A glutamate juts from a helix of the target, an ArsR/SmtB family metalloregulator transcription factor from Chloroflexota. Together with an arginine, a histidine and a neighbouring loop, it formed the site recognised by a 114-residue nanobody. Nothing here was measured: all structures and all effects on binding are computed predictions.

Target sequence, possibly one domain of the protein: MNPVQLDADRLAAMLRALSNPVRLEIIRTLAHVGEQQCIDLTRETDLAQSTVSEHLRVLKDAGLIQPCGPGPRSGYCIRADALLWLKQALIAL

Starting nanobody: QVQLVETGGGLVQPGGSLRLSCTASGFSIKTYLMTWYRQAPGKQRELVAVISSTGRIRNYTDSVRGRFTISRDNTKNMVYLQMNSLKPEDTAVYYCNVEKSNSWGQGTQVTVSS

Computed backbone of the complex, before any changes:
């Protein structure tokens, strides 16, 4: 078995994306409801709406969340494969 | 002893309102995501609403969105579900639960019937 190849650039990008309490709350909520549940964070939060889109963009660009549900916008779910990869990368440190 | 106790259920006519309460004891809810579920007879337990530890992120299943509101009071160690515009299909036993727990209370019965 090859050792898990640590993609240091990917790990660093994910850690930067998670280095914010609001984004951690988003990830914890999406992980709890599961990949099959789609959350519209622009309608279902009391957060300042001017920053919600930026938080979602940061998490999406890091590959931690994906768009989901009917229609092209507003809903997001966890990328379970990415979360598993992150957990395994942290164990490998 | 860790407990979650649901109260506030009852019999109500369609279009009516109820407010459910979930009282936690034996632990503090303030660091946990909290969830309301419901289970109708012969059906699987389904998620109704979720609220993040600070209360700033909430989600609802589609069938209740706009009618139900989840809230929390971390200083009283309580979670609430305000249910408005109730429909017969909302009839179920309602349970609250703490993040990732397999431990369930007795729940509170909500019956919506004309």
């Amino acid at each position: 078995m090859n050792p898990v190849q640590l993609d240091a650039d990917r790990l660093a990008a994910m850690l930067r994306a998670l280095s914010n309490p609001v984004r951690l709350e988003i990830i914890r909520t999406l992980a709890h409801v599961g990949e099959q549940q789609c959350i519209d964070l622009t309608r279902e939060t009391d957060l300042a709406q001017s920053t919600v889109s930026e938080h979602l963009r940061v998490l999406k660009d890091a590959g931690l969340i994906q768009p989901c549900g009917p229609g092209p916008r507003s809903g997001y779910c966890i990328r379970a494969d990415a979360l598993l990869w992150l957990k395994q990368a942290l164990i490998a440190l | 002893q860790v407990q979650l106790v649901e109260t506030g259920g009852g019999l109500v006519q369609p279009g009516g309102s109820l407010r459910l309460s979930c009282t936690a004891s034996g632990f503090s809810i303030k660091t946990y995501l909290m969830t309301w579920y419901r289970q109708a007879p012969g059906k699987q337990r389904e998620l109704v609403a979720v609220i993040s530890s600070t209360g700033r992120i909430r989600n609802y299943t589609d069938s209740v969105r706009g009618r139900f509101t989840i809230s929390r009071d971390n200083t009283k160690n309580m979670v609430y579900l305000q249910m408005n515009s109730l429909k017969p299909e909302d009839t179920a036993v309602y349970y609250c639960n703490v993040e990732k727990s397999n431990s369930w209370g007795q729940g509170t019965q909500v019956t919506v019937s004309s």

Numbering is sequential along each chain, with no antibody scheme applied. At the start, the binder's CDR2 surrounded that glutamate, Glu25, and reached the target's loop at Glu44, Thr45 and Asp46. CDR1 lay along the target helix at Arg28, Thr29 and His32, and Glu99 of CDR3 formed a salt bridge with Arg28. Each design was made from the running best and compared with it. All substitutions were in the binder.

R56E was predicted to weaken binding. In CDR2, Arg56 had formed a salt bridge with the target's Glu25 and backbone hydrogen bonds with Thr45 and Asp46. With glutamate there, the complex could not be placed reliably. A new carboxylate near two acidic target residues was probably repelled, and the starting design remained the running best.

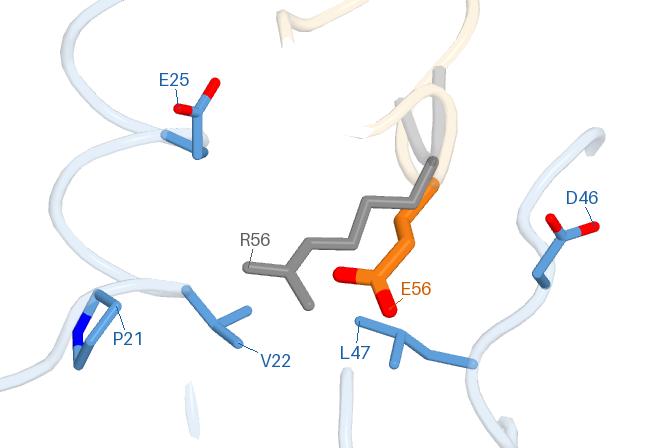
R56E near the target's Glu25, Asp46 and Leu47, with the old side chain gray, the new one orange and target residues blue. These views use one predicted model apiece and draw its polar contacts as dashes; the text counts only contacts that most of the models share.

V50I left predicted binding about the same. The binder's Val50, in CDR2, had rested against the target's Thr29, whereas the larger isoleucine met His32, and the hydrogen bond from binder Thr35 to that histidine disappeared. The extra carbon seemed only to trade one contact for another and was not kept.

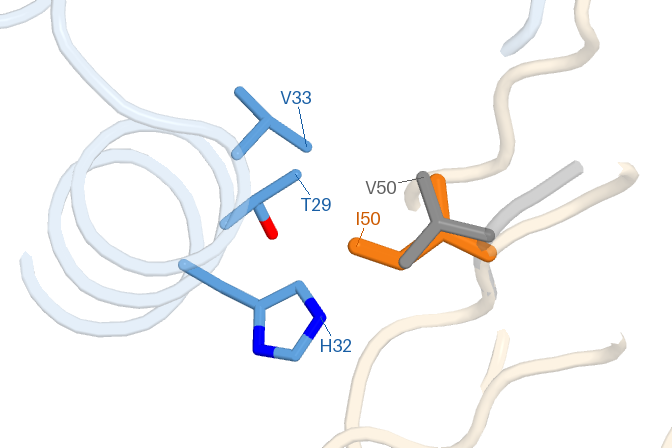
V50I with the target's Thr29, His32 and Val33.

L33W+V50T was expected to hurt binding severely. Leu33 of CDR1 had covered the target's Thr29 and His32, with binder Val50 also against Thr29, and the variant had no dependable docked structure. The indole may have been too bulky, or the threonine too polar for this patch, but the two effects could not be separated.

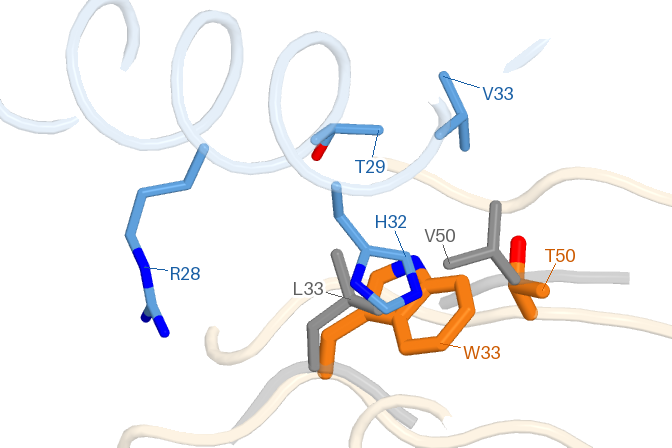
L33W+V50T beside the target's Arg28, Thr29, His32 and Val33.

K30R made no appreciable difference to predicted binding. Neither lysine nor arginine at this CDR1 position held a lasting contact with the target, so exchanging one positive side chain for another had little to act on. Lys30 stayed.

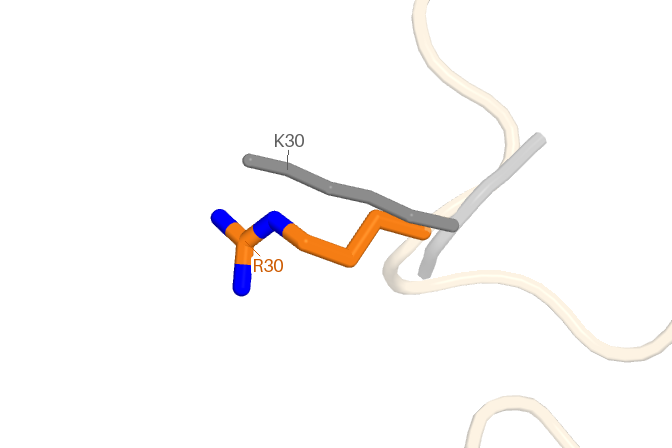
K30R, with no target residue close enough to be drawn.

With S53P, binding was predicted to be essentially unchanged. Ser53 of CDR2 had only grazed the target's Arg28, while the proline ring lay against Glu25. Binder Leu33 also reached Arg28, and Thr54 gained a backbone hydrogen bond to Glu25. The loop evidently accepted a rigid residue here, but the added contacts brought no clear benefit and proline was not adopted.

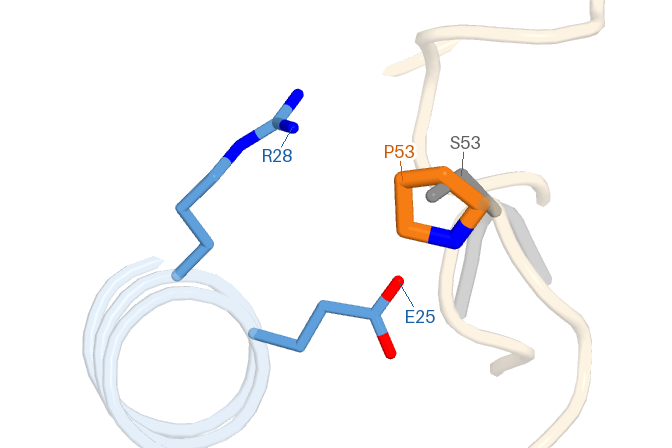
S53P next to the target's Glu25 and Arg28.

L33W+T54P was predicted to diminish binding greatly, and no reliable complex emerged. Binder Leu33 had lain over the target's Thr29 and His32, and Thr54 of CDR2 had hydrogen-bonded to Glu25. Proline has neither a hydroxyl nor a backbone NH to offer a carboxylate. Tryptophan at 33 had now appeared in two heavily penalised designs, which made it suspect, although it was never tested alone.

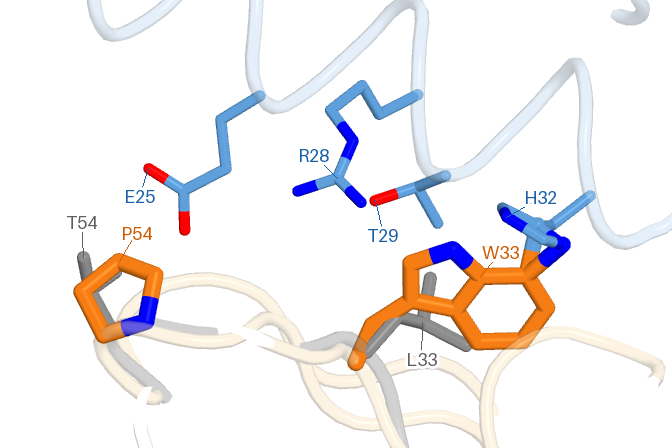
L33W+T54P with the target's Glu25, Arg28, Thr29 and His32.

L33V+I57V was predicted to weaken binding. Valine at binder position 33 still met the target's Thr29 and His32 and added Arg28. In CDR2, Ile57 had pressed against Glu25 and Ile26, but valine only skimmed these and their neighbours. New contacts from the binder's framework Leu47 to Gln37, and from its Glu99 to His32, did not compensate. The looser fit at 57 was a plausible cause, though this pair could not establish it.

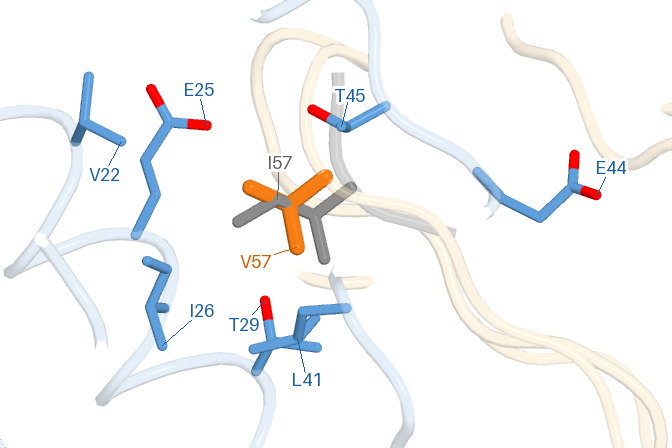
The I57V substitution of this pair, among the target's Glu25, Ile26, Thr29 and Leu41.

On its own, T54K was expected to hurt binding. The lysine stayed against the target's Glu25 and bonded to it through the backbone, but threonine's side-chain hydrogen bond was gone and no salt bridge replaced it. Binder Lys100 picked up a contact with His32. A short hydroxyl apparently suited this carboxylate better than a long, flexible cation did.

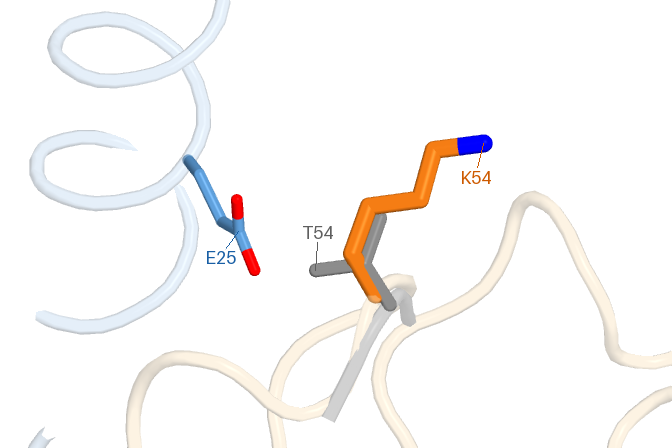
T54K beside the target's Glu25.

I57L was predicted to be roughly neutral for binding. Leucine preserved the contacts with the target's Glu25 and Ile26. Elsewhere, binder Arg58 settled against Glu44, and Thr35 touched His32 without hydrogen-bonding to it. Hydrophobic volume seemed to matter more at 57 than the position of the branch. The starting design was still the running best.

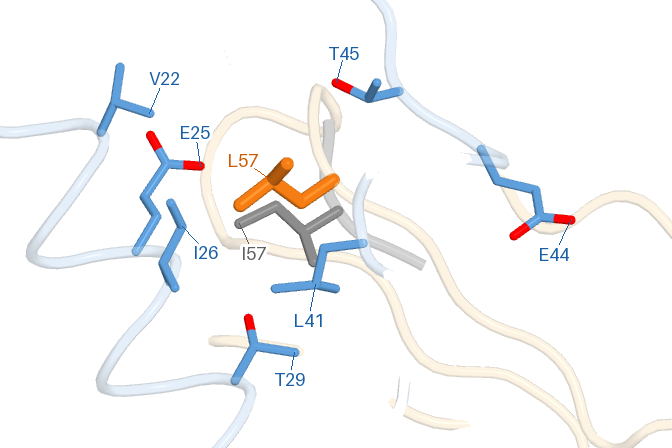
I57L among the target's Val22, Glu25, Ile26, Thr29 and Leu41.

Y32W+S53N was predicted to strengthen binding and became the running best. Tryptophan in CDR1 only brushed the target's Arg28, as tyrosine had, and asparagine in CDR2 added just a faint touch of Glu25 to serine's brush with Arg28. These contacts did not explain the gain, and neither substitution could be credited alone.

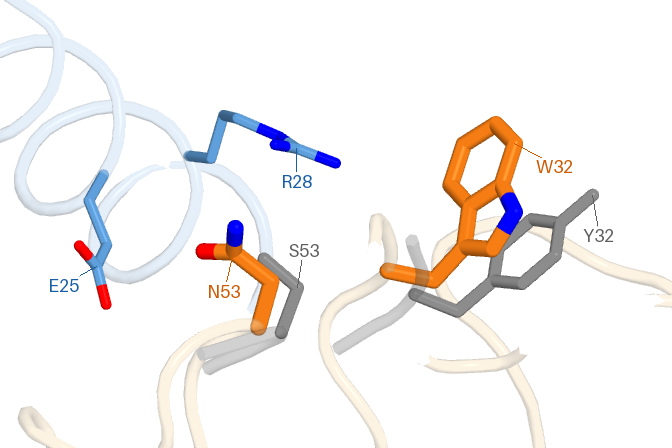
Y32W+S53N near the target's Glu25 and Arg28.

On this new background, R56N had little effect on predicted binding. Asparagine gave up the salt bridge to the target's Glu25 but kept the backbone hydrogen bonds to Thr45 and Asp46 and the contact with Leu47. The positive charge therefore looked dispensable, suggesting that R56E had suffered more from adding a negative one. Arg56 was retained.

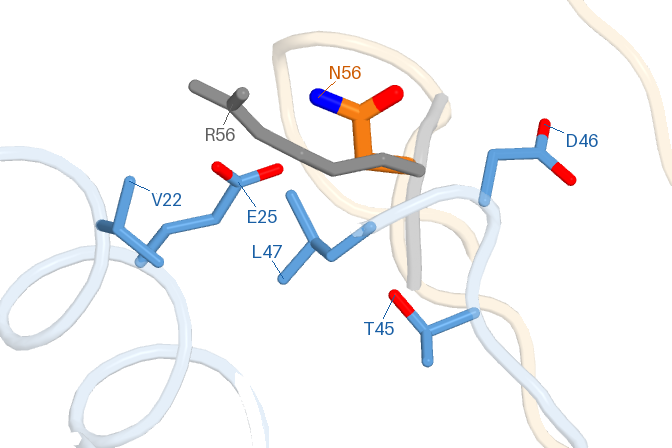
R56N with the target's Glu25, Thr45, Asp46 and Leu47.

I57V, this time alone, was predicted to diminish binding. In the running best, Ile57 fitted among the target's Glu25, Ile26, Thr29 and Leu41, whereas valine held only Thr29. Together with the tolerance for leucine, this suggested a hydrophobic recess that a side chain one carbon smaller could not fill. Isoleucine stayed.

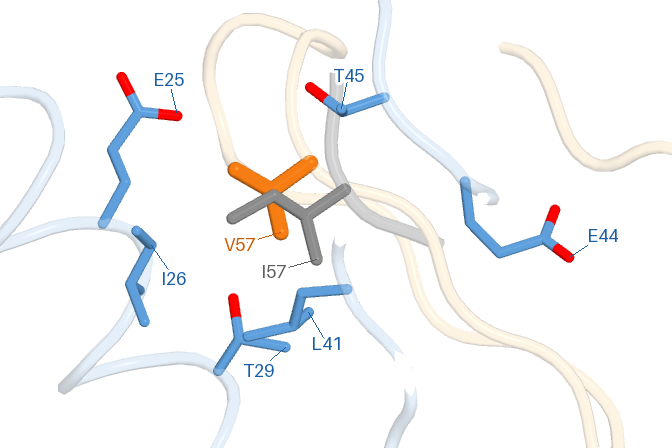
I57V facing the target's Glu25, Ile26, Thr29 and Leu41.

N59F was predicted to boost binding and was carried forward. Asn59, at the end of CDR2, had touched only the target's Ile39, while the phenyl ring spread across Val33, Gln37 and Ile39. Binder Val50 gained a contact with His32, and binder Tyr37 lost a hydrogen bond to it. Covering this largely nonpolar patch with an aromatic ring probably outweighed that loss.

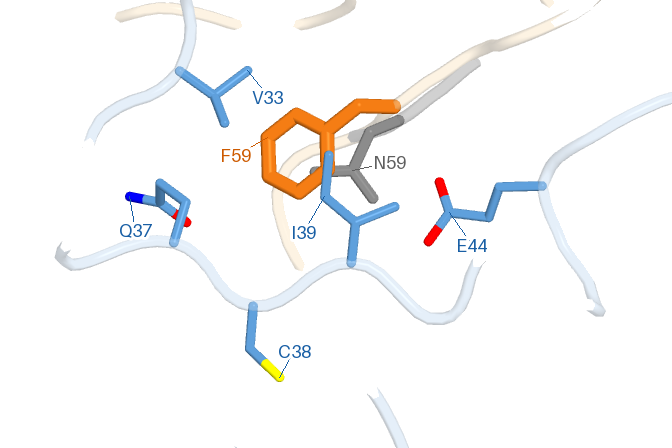
N59F beside the target's Val33, Gln37 and Ile39.

S52D was expected to hurt binding badly. Ser52 of CDR2 had sat against the target's Glu25 and hydrogen-bonded to it, and with aspartate no trustworthy binding arrangement was found. The substitution replaced a hydrogen-bond donor with a negative charge right beside a carboxylate, so repulsion was the likely cause.

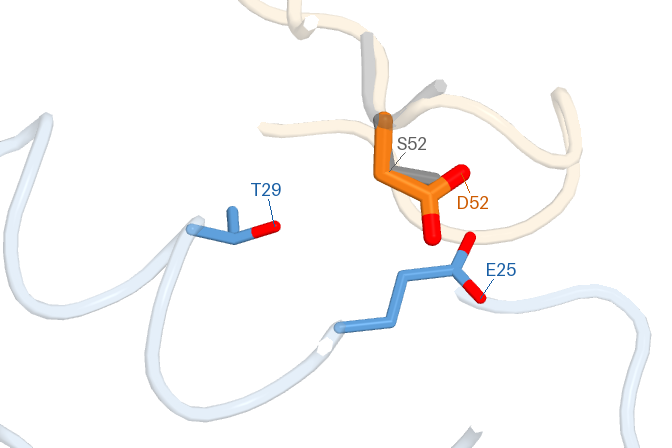
S52D laid onto the earlier design's pose, with the target's Glu25 and Thr29.

A large drop in binding was predicted for R58L. Arg58 of CDR2 had made a salt bridge with the target's Asp46 and a backbone-to-backbone hydrogen bond with Glu44, and leucine kept neither, making only glancing contacts. Binder Arg56 took up a salt bridge to Asp46, and the framework gained contacts with target Val33 and Arg43. However, binder Thr35 lost its hydrogen bond to His32, Val50 left that histidine, and Thr54 sat less snugly against Glu25. The arginine may have anchored CDR2 to the acidic loop and so steadied the wider interface.

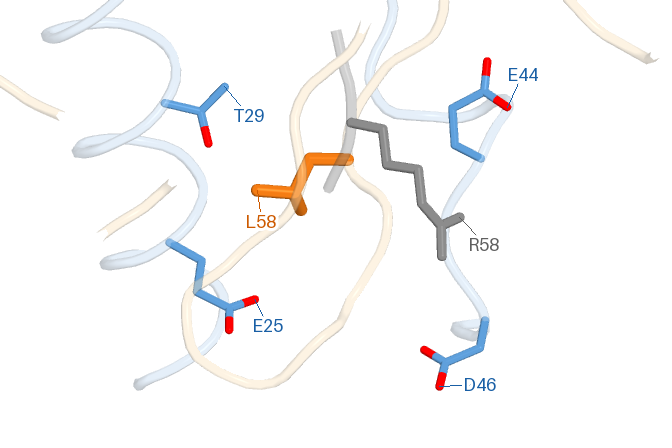
R58L with the target's Glu25, Thr29, Glu44 and Asp46.

T35L+T54K was predicted to weaken binding sharply. Leucine in CDR1 touched the target's His32 but could not hydrogen-bond to it as Thr35 had. Lysine likewise lay against Glu25 without threonine's hydrogen bond, and binder Val50 lost contact with His32. T54K had been unfavourable by itself, so the larger penalty hinted at an added cost from T35L, although the backgrounds differed. Both threonines stayed.

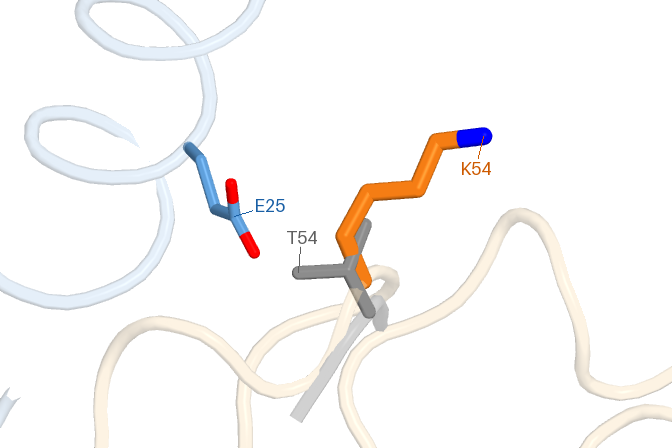
The T54K substitution of this pair, next to the target's Glu25.

G55I was predicted to strengthen binding, making it the new running best. Gly55 of CDR2 had scarcely reached the target's Glu25 and Asp46. Isoleucine nestled against Val22, Glu25 and Leu47, and its backbone hydrogen-bonded to Glu25, Thr45 and Asp46. Binder Asn53 and Thr54 gained backbone hydrogen bonds to Glu25, while Thr54 lost some packing and Arg56 gave up its bonds to Glu25 and Thr45. The loop appeared to have reseated itself, with the new side chain covering a hydrophobic spot that glycine had left bare.

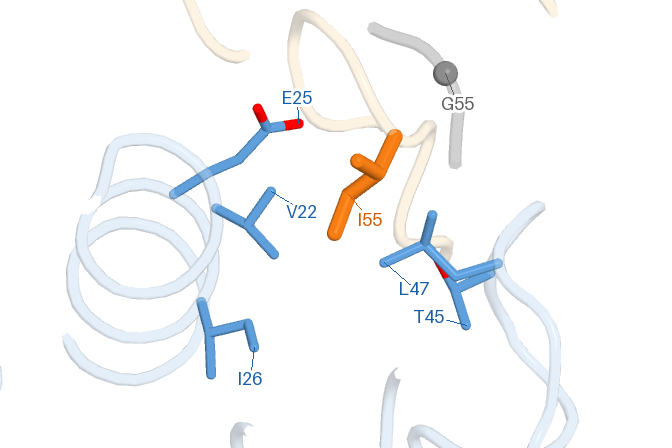
G55I with the target's Val22, Glu25, Thr45 and Leu47, the old binder laid onto the new pose.

The reversion N53S left predicted binding much as it was. Binder Asn53 had by now acquired a hydrogen bond to the target's Arg28, along with its backbone bond to Glu25. Serine kept the backbone bond and turned its hydroxyl to Glu25, apparently an even exchange. Asparagine was thus not essential in this background, though it was retained.

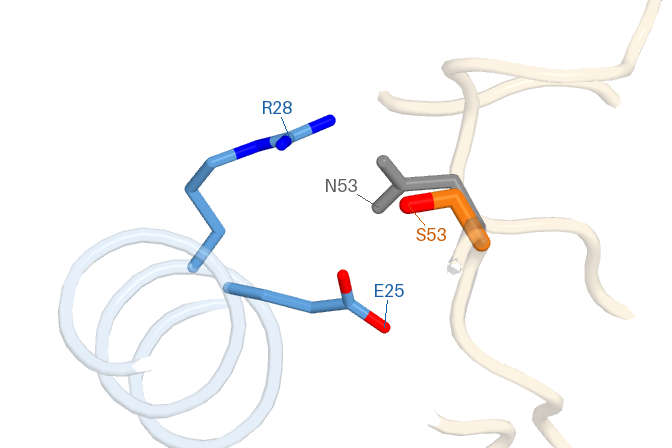
N53S with the target's Glu25 and Arg28.

I55N was predicted to diminish binding markedly. Asparagine made no persistent contact with the target, losing both isoleucine's fit against Val22 and Leu47 and its backbone hydrogen bonds. Binder Asn53 and Thr54 also lost their backbone bonds to Glu25. Some earlier contacts returned, including Arg56's backbone bond to Asp46 and a salt bridge from framework Arg65 to Glu44, without making up the difference. A polar amide of similar size seemed unable to hold the loop on this nonpolar spot.

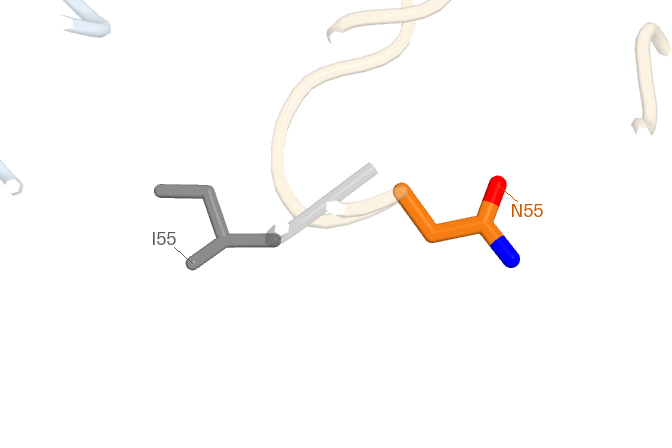
I55N, with the old binder laid onto the new pose and no target residue close enough to be drawn.

The best design overall carried Y32W+S53N+G55I+N59F. It was predicted to bind far more strongly than the starting nanobody, and its interface was modelled with confidence.

Final sequence: QVQLVETGGGLVQPGGSLRLSCTASGFSIKTWLMTWYRQAPGKQRELVAVISNTIRIRFYTDSVRGRFTISRDNTKNMVYLQMNSLKPEDTAVYYCNVEKSNSWGQGTQVTVSS

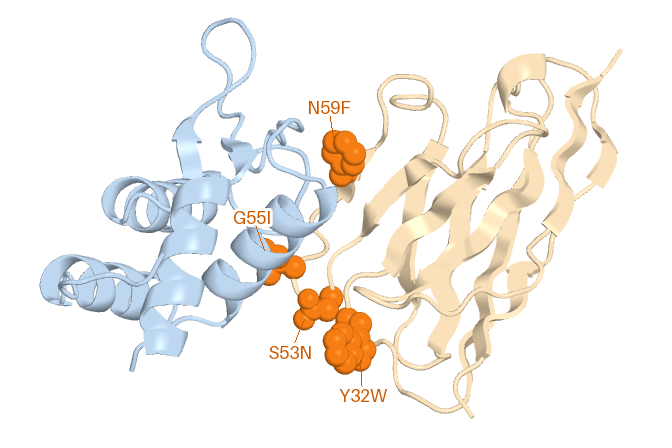
The whole final complex, with the target pale blue, the binder pale orange and the side chains that differ from the start as orange spheres.

Taken together, the predictions favored a binder that ringed the target's Glu25 with neutral hydrogen-bond donors: the hydroxyls of Ser52 and Thr54, supported by the backbone of positions 53 to 55. Around this polar centre they favored well-fitted hydrophobic side chains. These were isoleucine at 55 against the target's Val22 and Leu47, isoleucine or leucine at 57 by Ile26 and Leu41, and phenylalanine at 59 over Val33, Gln37 and Ile39. The target's acidic loop was best met by binder Arg58, paired with Asp46 and bonded through its backbone to Glu44. Along the helix, the preferred design kept Leu33 and Thr35 against the target's His32 and Glu99 opposite Arg28. Trp32 came with a predicted gain, but its own contribution remained unresolved.

Binder positions 30, 50 and 53 tolerated the single substitutions tried, and 56 accepted a neutral amide. The predictions argued against acidic residues at 52 or 56, lysine at 54, asparagine at 55, valine at 57 and leucine at 58. With less certainty, since they appeared only in pairs, they also argued against tryptophan at 33, leucine at 35 and proline at 54.